# Fitting a nanobody to an RNA phosphodiesterase

How does a protein grip a surface crowded with arginine and lysine? Their flexible, positively charged side chains are comfortable in water, and a binder has to compensate for any water it displaces. That is the problem at this site on the RNA 2',3'-cyclic phosphodiesterase of Aquifex aeolicus. The structures and outcomes below are computed predictions, plausible but untested by experiment.

Target sequence: MKVVRAFVGFFTSKSINEVAERIKKEVDLKIMGKWVEPQNVHMTLQFLGDITEAQAIEVIKNLQEISKKNIPFRIKYKGLGVFPDVKRPRVLWIGVSEGANKLTNLAKEVARLNAKKGIIPKNSKNFVPHVTICRIKSYDRKTLNELLRKYRTVEFGEDEVNKIALISSTLTSVGPIYTVVEEFYLGG

Starting nanobody: QVQLVESGGGMVQPGGSLRLSCAASGFTFSYYDMSWVRRAPGKGPEWVSTIDSSGDYTSYADSVKGRFTISRDNAKNTLYLQMNSLKPEDTALYYCARDLGEYGWGTEFDHWGQGTQVTVSS

Here is the predicted structure of the unmutated complex.
Amino acid sequence: MKVVRAFVGFFTSKSINEVAERIKKEVDLKIMGKWVEPQNVHMTLQFLGDITEAQAIEVIKNLQEISKKNIPFRIKYKGLGVFPDVKRPRVLWIGVSEGANKLTNLAKEVARLNAKKGIIPKNSKNFVPHVTICRIKSYDRKTLNELLRKYRTVEFGEDEVNKIALISSTLTSVGPIYTVVEEFYLGG
Amino acid sequence: QVQLVESGGGMVQPGGSLRLSCAASGFTFSYYDMSWVRRAPGKGPEWVSTIDSSGDYTSYADSVKGRFTISRDNAKNTLYLQMNSLKPEDTALYYCARDLGEYGWGTEFDHWGQGTQVTVSS
């Protein structure tokens, strides 16, 4: 049975695509890890993990339905955060201020329709709008704390959320390659 | 069906070594970060170590750093934990966990096995 690693989401605009490189330079090796390349910067609405071709078809149908029922909206990227928490930071990410509730509602609808087709990722209950910029391997505690404090209220840019996509990933020796399987424009 | 089966636990004296293994099935192992988590008697879960999907990046809790080494063999769908210089405080049930990483949104692990018991006593 063929499977693909996939998620539902969208790629971010140029306004924030290079933030990871800027922050990487600012911390000057005091936070090390896999920093996200500009072309890979994205918002995930639902991580699907491994799905079959049949499941992908059902997700695509659901995304088409959702796109018809939703109007484009603006989001603002603001602040830095970490997962799971500051005591054990593994993922450094950019948060969302304006539009966070609309993103959350969109993610909930995606998860709800996919669940009706048996596609139920374990993480659907705790959606946090975010854009990953670094998968942290090692860090200086003072540097990370200062970085999070410095950027708490900084706005990095904005996007219009006007489409949603099923995106597959292929892991290579130089990192993931993302392929848009199918995308739909929001239009109401 | 996702399955994670831990093995390699046992009883050992302080200063000894053990190597834990975790056989994974039911998912594309090479797509996921993997972690070891332990639960000491009467305590909540404690994260021990994480290795990323490719094996290029590893991280450790301060309490085990320098003594434990996490590794993986993606061709064999197996995760390992080499535990050296064991101490009584390392006594715990050790779980292999599938790590959601950036996609967990505060829920770090979505699947783990039954665990393997490690007991360090003189």

Numbering runs sequentially along each chain, not by an antibody scheme. Target residues are marked as such, and all others belong to the nanobody, whose binding loops are CDR1, CDR2 and CDR3.

## Trial 1: G101->S

G101 in CDR3 only grazes target R90 and V91. What does a small polar side chain do here?

Result: The prediction is about level, so the starting design stays. S101 rests against target R90 and hydrogen-bonds to it, but the pose shifts and W105 loses target F127. The gains and losses may cancel.

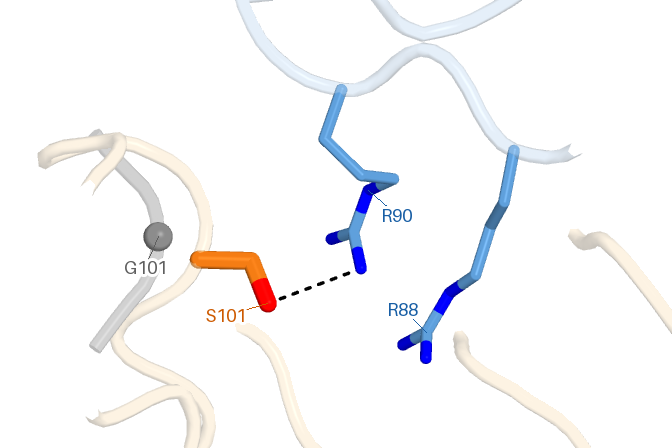
G101->S near target R88 and R90, with the old side chain gray, the new one orange and target residues blue. In every panel, a dashed line is a polar contact in that particular model; the discussion ignores those that don't recur across predictions.

## Trial 2: W105->Q

W105 in CDR3 lies against a patch that includes target T44, F83, F127, V128 and H130. How does glutamine compare?

Result: It probably comes out behind in the prediction and is dropped. Q105 keeps target F83 and H130 and hydrogen-bonds to target N123, but covers less of the patch, which may prefer a broad ring.

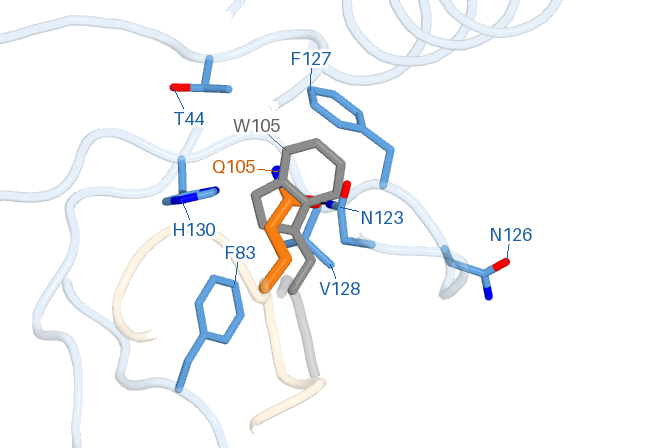
W105->Q among target residues including F83, N123, F127 and H130.

## Trial 3: F27->R and G104->S

F27 in CDR1 brushes target D50, while G104 in CDR3 brushes target N123. What if both become more polar?

Result: Neither design pulls ahead, and the edits are left out. R27 finds no steady partner. In a shifted pose, the S104 backbone hydrogen-bonds to target R135, perhaps offset by E108 losing its salt bridge to target R88.

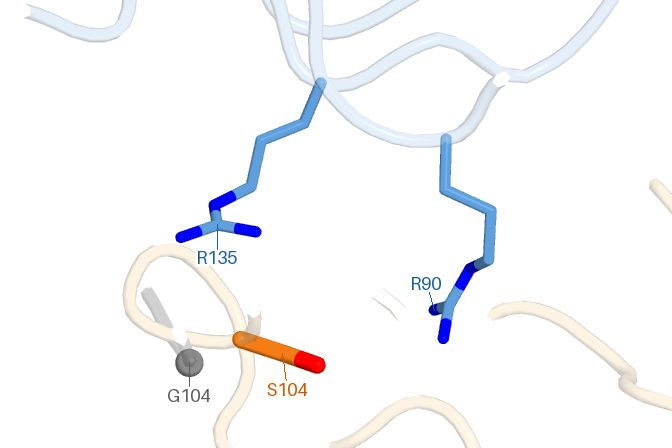
G104->S near target R90 and R135, with the old binder laid onto the new pose.

## Trial 4: S59->Y and G101->D

S59 in CDR2 has no lasting target contact, and G101 skims target R90 and V91. What happens with an added ring and an acid?

Result: The pair falls behind in the prediction and is discarded. Y59 hydrogen-bonds to the backbone of target I136 and K137, and D101 forms a salt bridge with target K137. However, the pose shifts, separating W105 from target F127 and H130 and breaking the E108 bridge to target R88. Those losses may outweigh the new charge pairing.

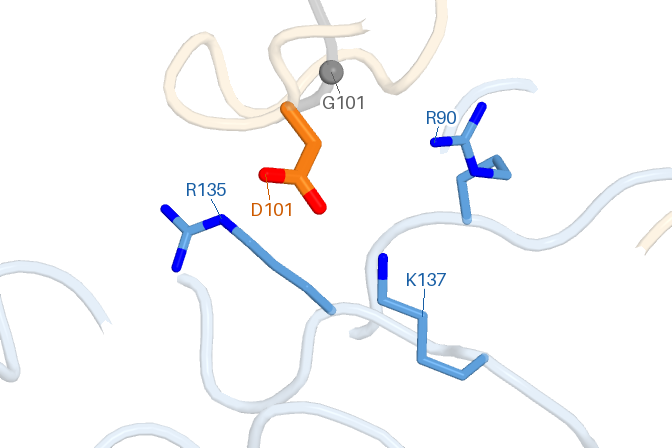
G101->D beside target R90, R135 and K137.

## Trial 5: S59->Y, G101->S and E108->D

S59 and G101 make little contact, whereas E108 in CDR3 touches target P84 and pairs with target R88 and R90. How does a shorter acid fare alongside tyrosine and serine?

Result: This combination comes out far ahead in the prediction and becomes the best design so far. In a shifted pose, Y59 leans on target R90 and hydrogen-bonds to the target I136 backbone. S101 meets target P84 and hydrogen-bonds to target R90, while D108 keeps the bridge to target R88. Serine alone was neutral and Y59 also appeared in a losing pair, so the benefit may depend on the combination.

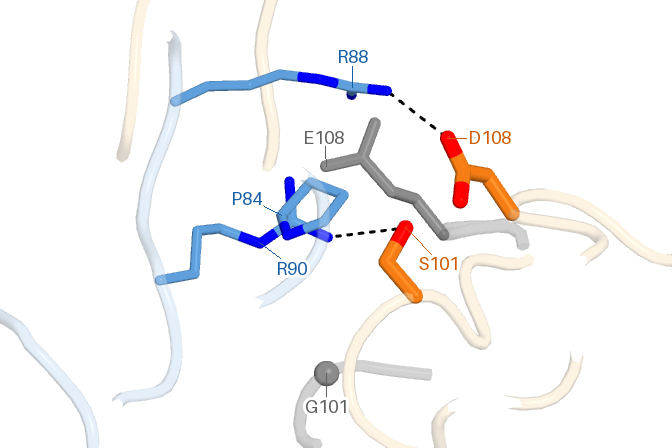
E108->D and G101->S with target P84, R88 and R90.

## Trial 6: Y57->W and S101->A

Y57 in CDR2 nestles against target G33, K34 and R135 through K137, hydrogen-bonding to the target K34 backbone. S101 hydrogen-bonds to target R90. What follows when both lose their hydroxyls?

Result: The variant comes out behind and is not kept. W57 covers the same residues and A101 still touches target P84, but those hydrogen bonds vanish, as does a backbone bond between G104 and target V128. Lost polar contacts are a plausible cause, though neither edit is isolated.

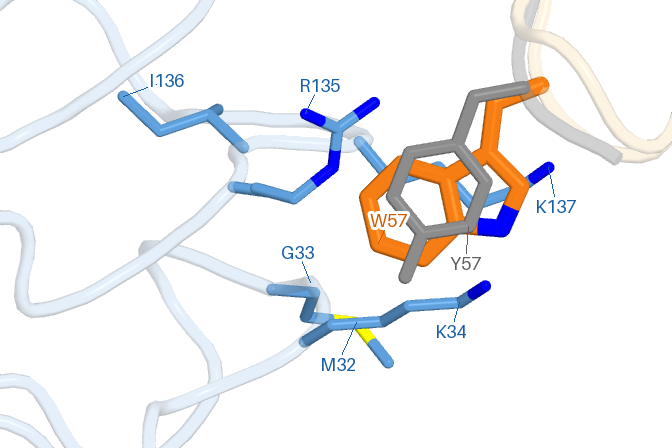
Y57->W among target residues including G33, K34, I136 and K137.

## Trial 7: Y59->W, L100->M and S101->A

Y59 contacts target R90 and I136, L100 in CDR3 rests on target F47 and P121, and S101 meets target P84 and R90. How does a less polar set perform?

Result: It trails in the prediction, leaving the trial 5 design in place. W59 loses the hydrogen bond to target I136, M100 retains only target F47, and A101 makes just glancing contact. The replacements seem to offer too little for what they remove.

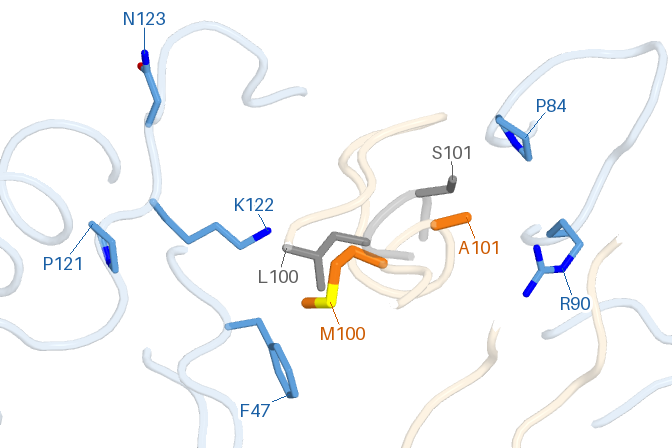
S101->A and L100->M near target F47, P84, R90 and P121.

## Trial 8: Y57->Q and S101->Y

Y57 spans the target strands carrying K34 and I136, while little S101 sits by target P84 and R90. What if the first loses a ring and the second gains one?

Result: The prediction puts this pair far behind, and it is dropped. Q57 covers much less of the strands. Y101 reaches target F83 and P84, but salt bridges from D33 to target R135 and from D108 to target R88 disappear. Lost packing at 57 and crowding at 101 could both contribute.

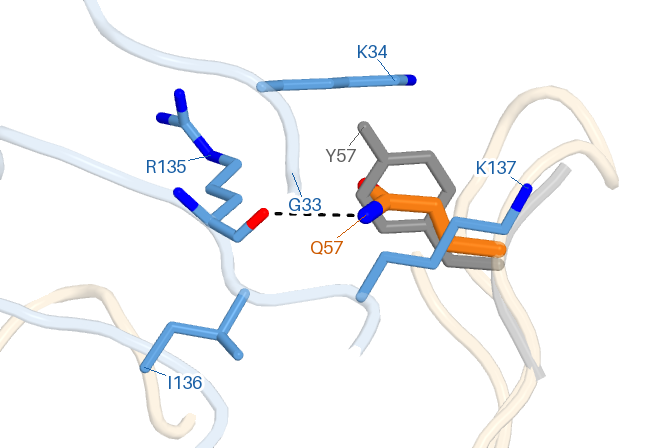
Y57->Q beside target G33, K34, R135, I136 and K137.

## Trial 9: F27->R, L100->M and S101->A

F27 hardly reaches target D50, L100 touches target F47 and P121, and S101 contacts target P84 and R90. What do the CDR3 edits of trial 7 do with arginine at 27 and Y59 intact?

Result: They come out ahead, and all three edits enter the best design so far. R27 only grazes target M1, M100 rests on target F47, and A101 on target P84. W105 gains contact with target K108 and a hydrogen bond to the target L45 backbone, so the benefit may be indirect. The serine hydroxyl at 101 appears dispensable here.

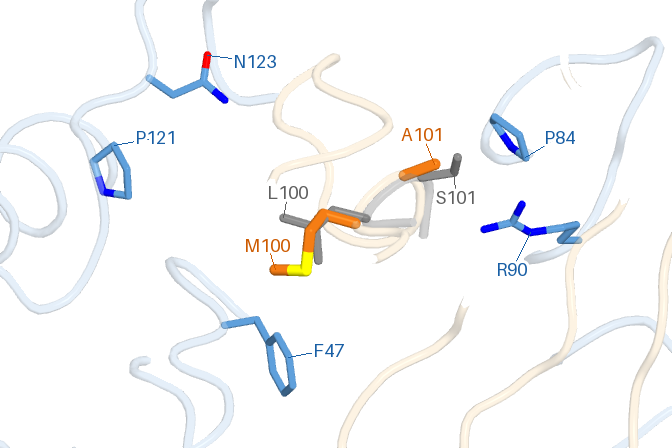
S101->A and L100->M with target F47, P84, R90 and P121.

## Trial 10: T107->V

T107 in CDR3 lightly touches target N123 and K125. Does swapping its hydroxyl for a methyl matter?

Result: The designs finish roughly even, and threonine stays. V107 settles against target N123, but CDR1 loses hydrogen bonds to target R5 and D50, possibly cancelling the gain.

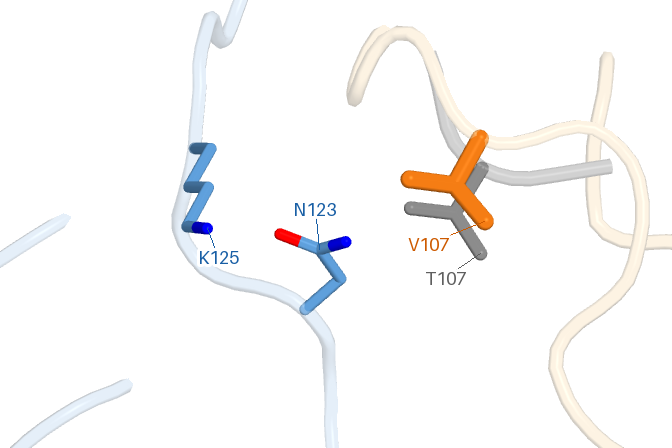
T107->V next to target N123 and K125.

## Trial 11: Y31->W

Y31 in CDR1 lies along target V3, V4, R5 and D50, with hydrogen bonds to target V3 and R5. How does this spot take a larger ring?

Result: Tryptophan lands far behind in the prediction, so tyrosine remains. W31 sits instead on target L48, G49 and D50, the pose shifts, and neighboring T28 loses contacts with target D50. The larger ring probably cannot use tyrosine's niche.

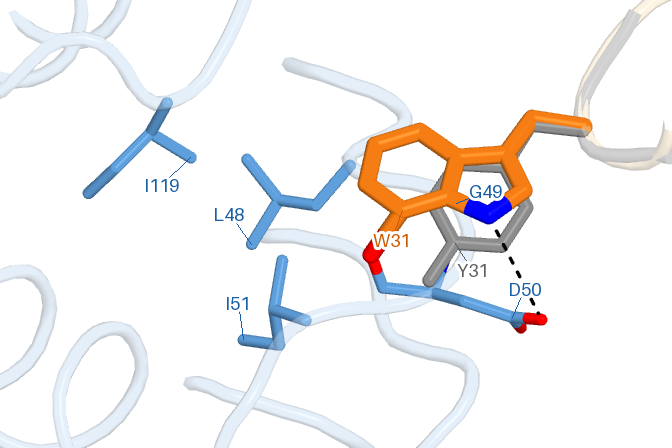
Y31->W near target L48, G49 and D50, with the old binder laid onto the new pose.

## Trial 12: R39->Q

R39 is a framework residue with no stable target contact. Does removing its charge register?

Result: The prediction is essentially unchanged, and the edit is not adopted. Q39 has no target partner either, which fits the tie.

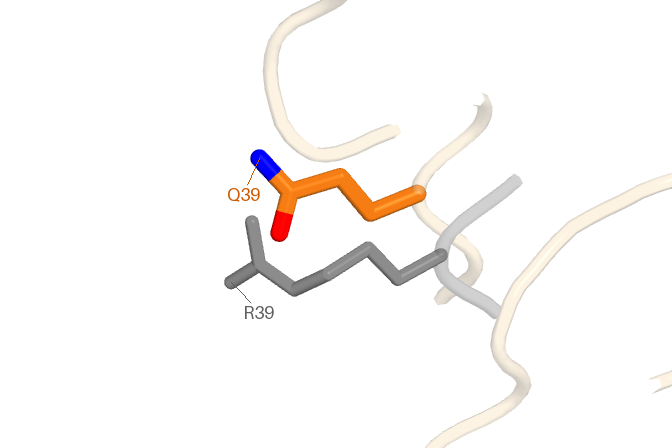
R39->Q, with no target residue close enough to draw.

## Trial 13: Q1->E, R27->F, R39->Q, K87->R and Q117->L

R27 brushes target M1, and the other four positions lie in the framework without steady target contact. What comes of changing them together?

Result: The set comes out ahead in the prediction and becomes the best design so far. The framework positions remain unengaged, F27 grazes target D50, and the T28 backbone regains a hydrogen bond to that aspartate. A lower positive charge might suit this basic site, but the contacts explain little and no single edit can take credit.

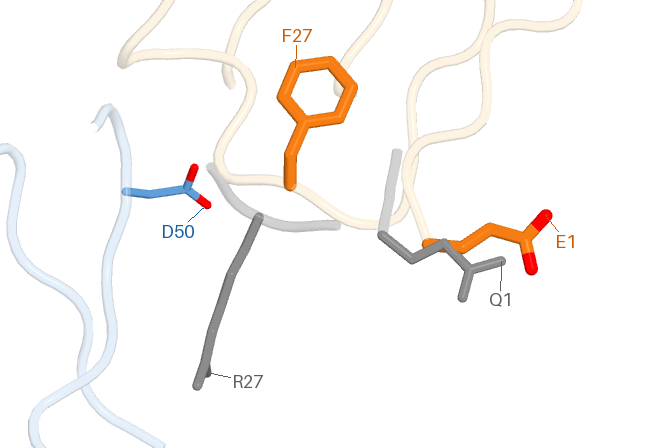
R27->F and Q1->E with target D50, the old binder laid onto the new pose.

## Trial 14: Y32->V and D33->E

In CDR1, Y32 rests on target F47, G49 and D50 and hydrogen-bonds to the last, while D33 bridges target R90 and R135. What do a smaller side chain and a longer acid change?

Result: The variant comes out far behind and is set aside. The nanobody adopts a different pose, with V32 scarcely reaching target L171 and E33 pairing with target R90 and K137. Losing the tyrosine may unseat the loop, though the acid could share the blame.

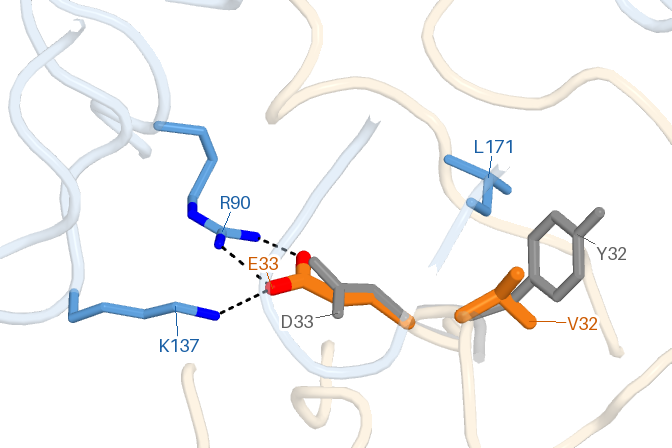
Y32->V and D33->E near target R90, K137 and L171, with the old binder laid onto the new pose.

## The final design

The best overall is the trial 13 design, far ahead of the start in the prediction and with a confidently modelled interface. It carries Q1->E, R39->Q, S59->Y, K87->R, L100->M, G101->A, E108->D and Q117->L.

Final sequence: EVQLVESGGGMVQPGGSLRLSCAASGFTFSYYDMSWVRQAPGKGPEWVSTIDSSGDYTYYADSVKGRFTISRDNAKNTLYLQMNSLRPEDTALYYCARDMAEYGWGTDFDHWGQGTLVTVSS

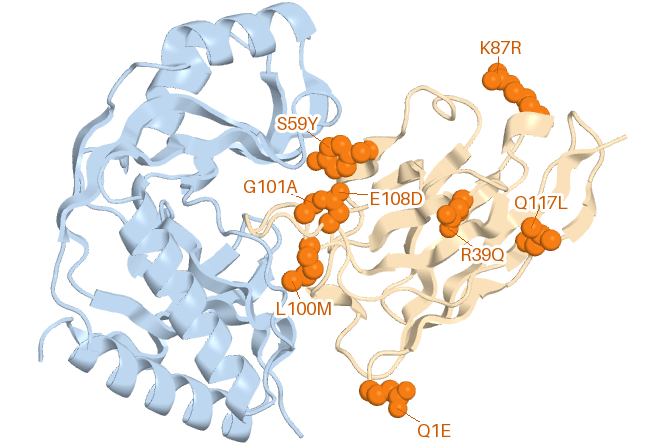
The final complex, with the target pale blue, the binder pale orange and side chains that differ from the start as orange spheres.

## What this target wants

The predictions favor aromatic side chains that both pack and hydrogen-bond. Y31 and Y32, helped by T28, hold the region around target R5 and D50. Y57 and Y59 bond to the target backbone at K34 and I136, and W105 lies against target A107, K108, A111 and F127.

Acids meet the site's arginines: D33, D99 and E102 serve target R90 and R135, and D108 pairs with target R88. M100 and Y103 cover target F47, while the favored designs put a small residue, alanine or serine, at 101 beside target P84.

The predictions argue against tryptophan at 31 and probably against glutamine at 105. On the evidence of combined edits only, they also discourage replacing Y32, Y57 or Y59, lengthening D33, or placing aspartate or tyrosine at 101. Even on this positive surface, a new salt bridge may not repay the contacts it disturbs.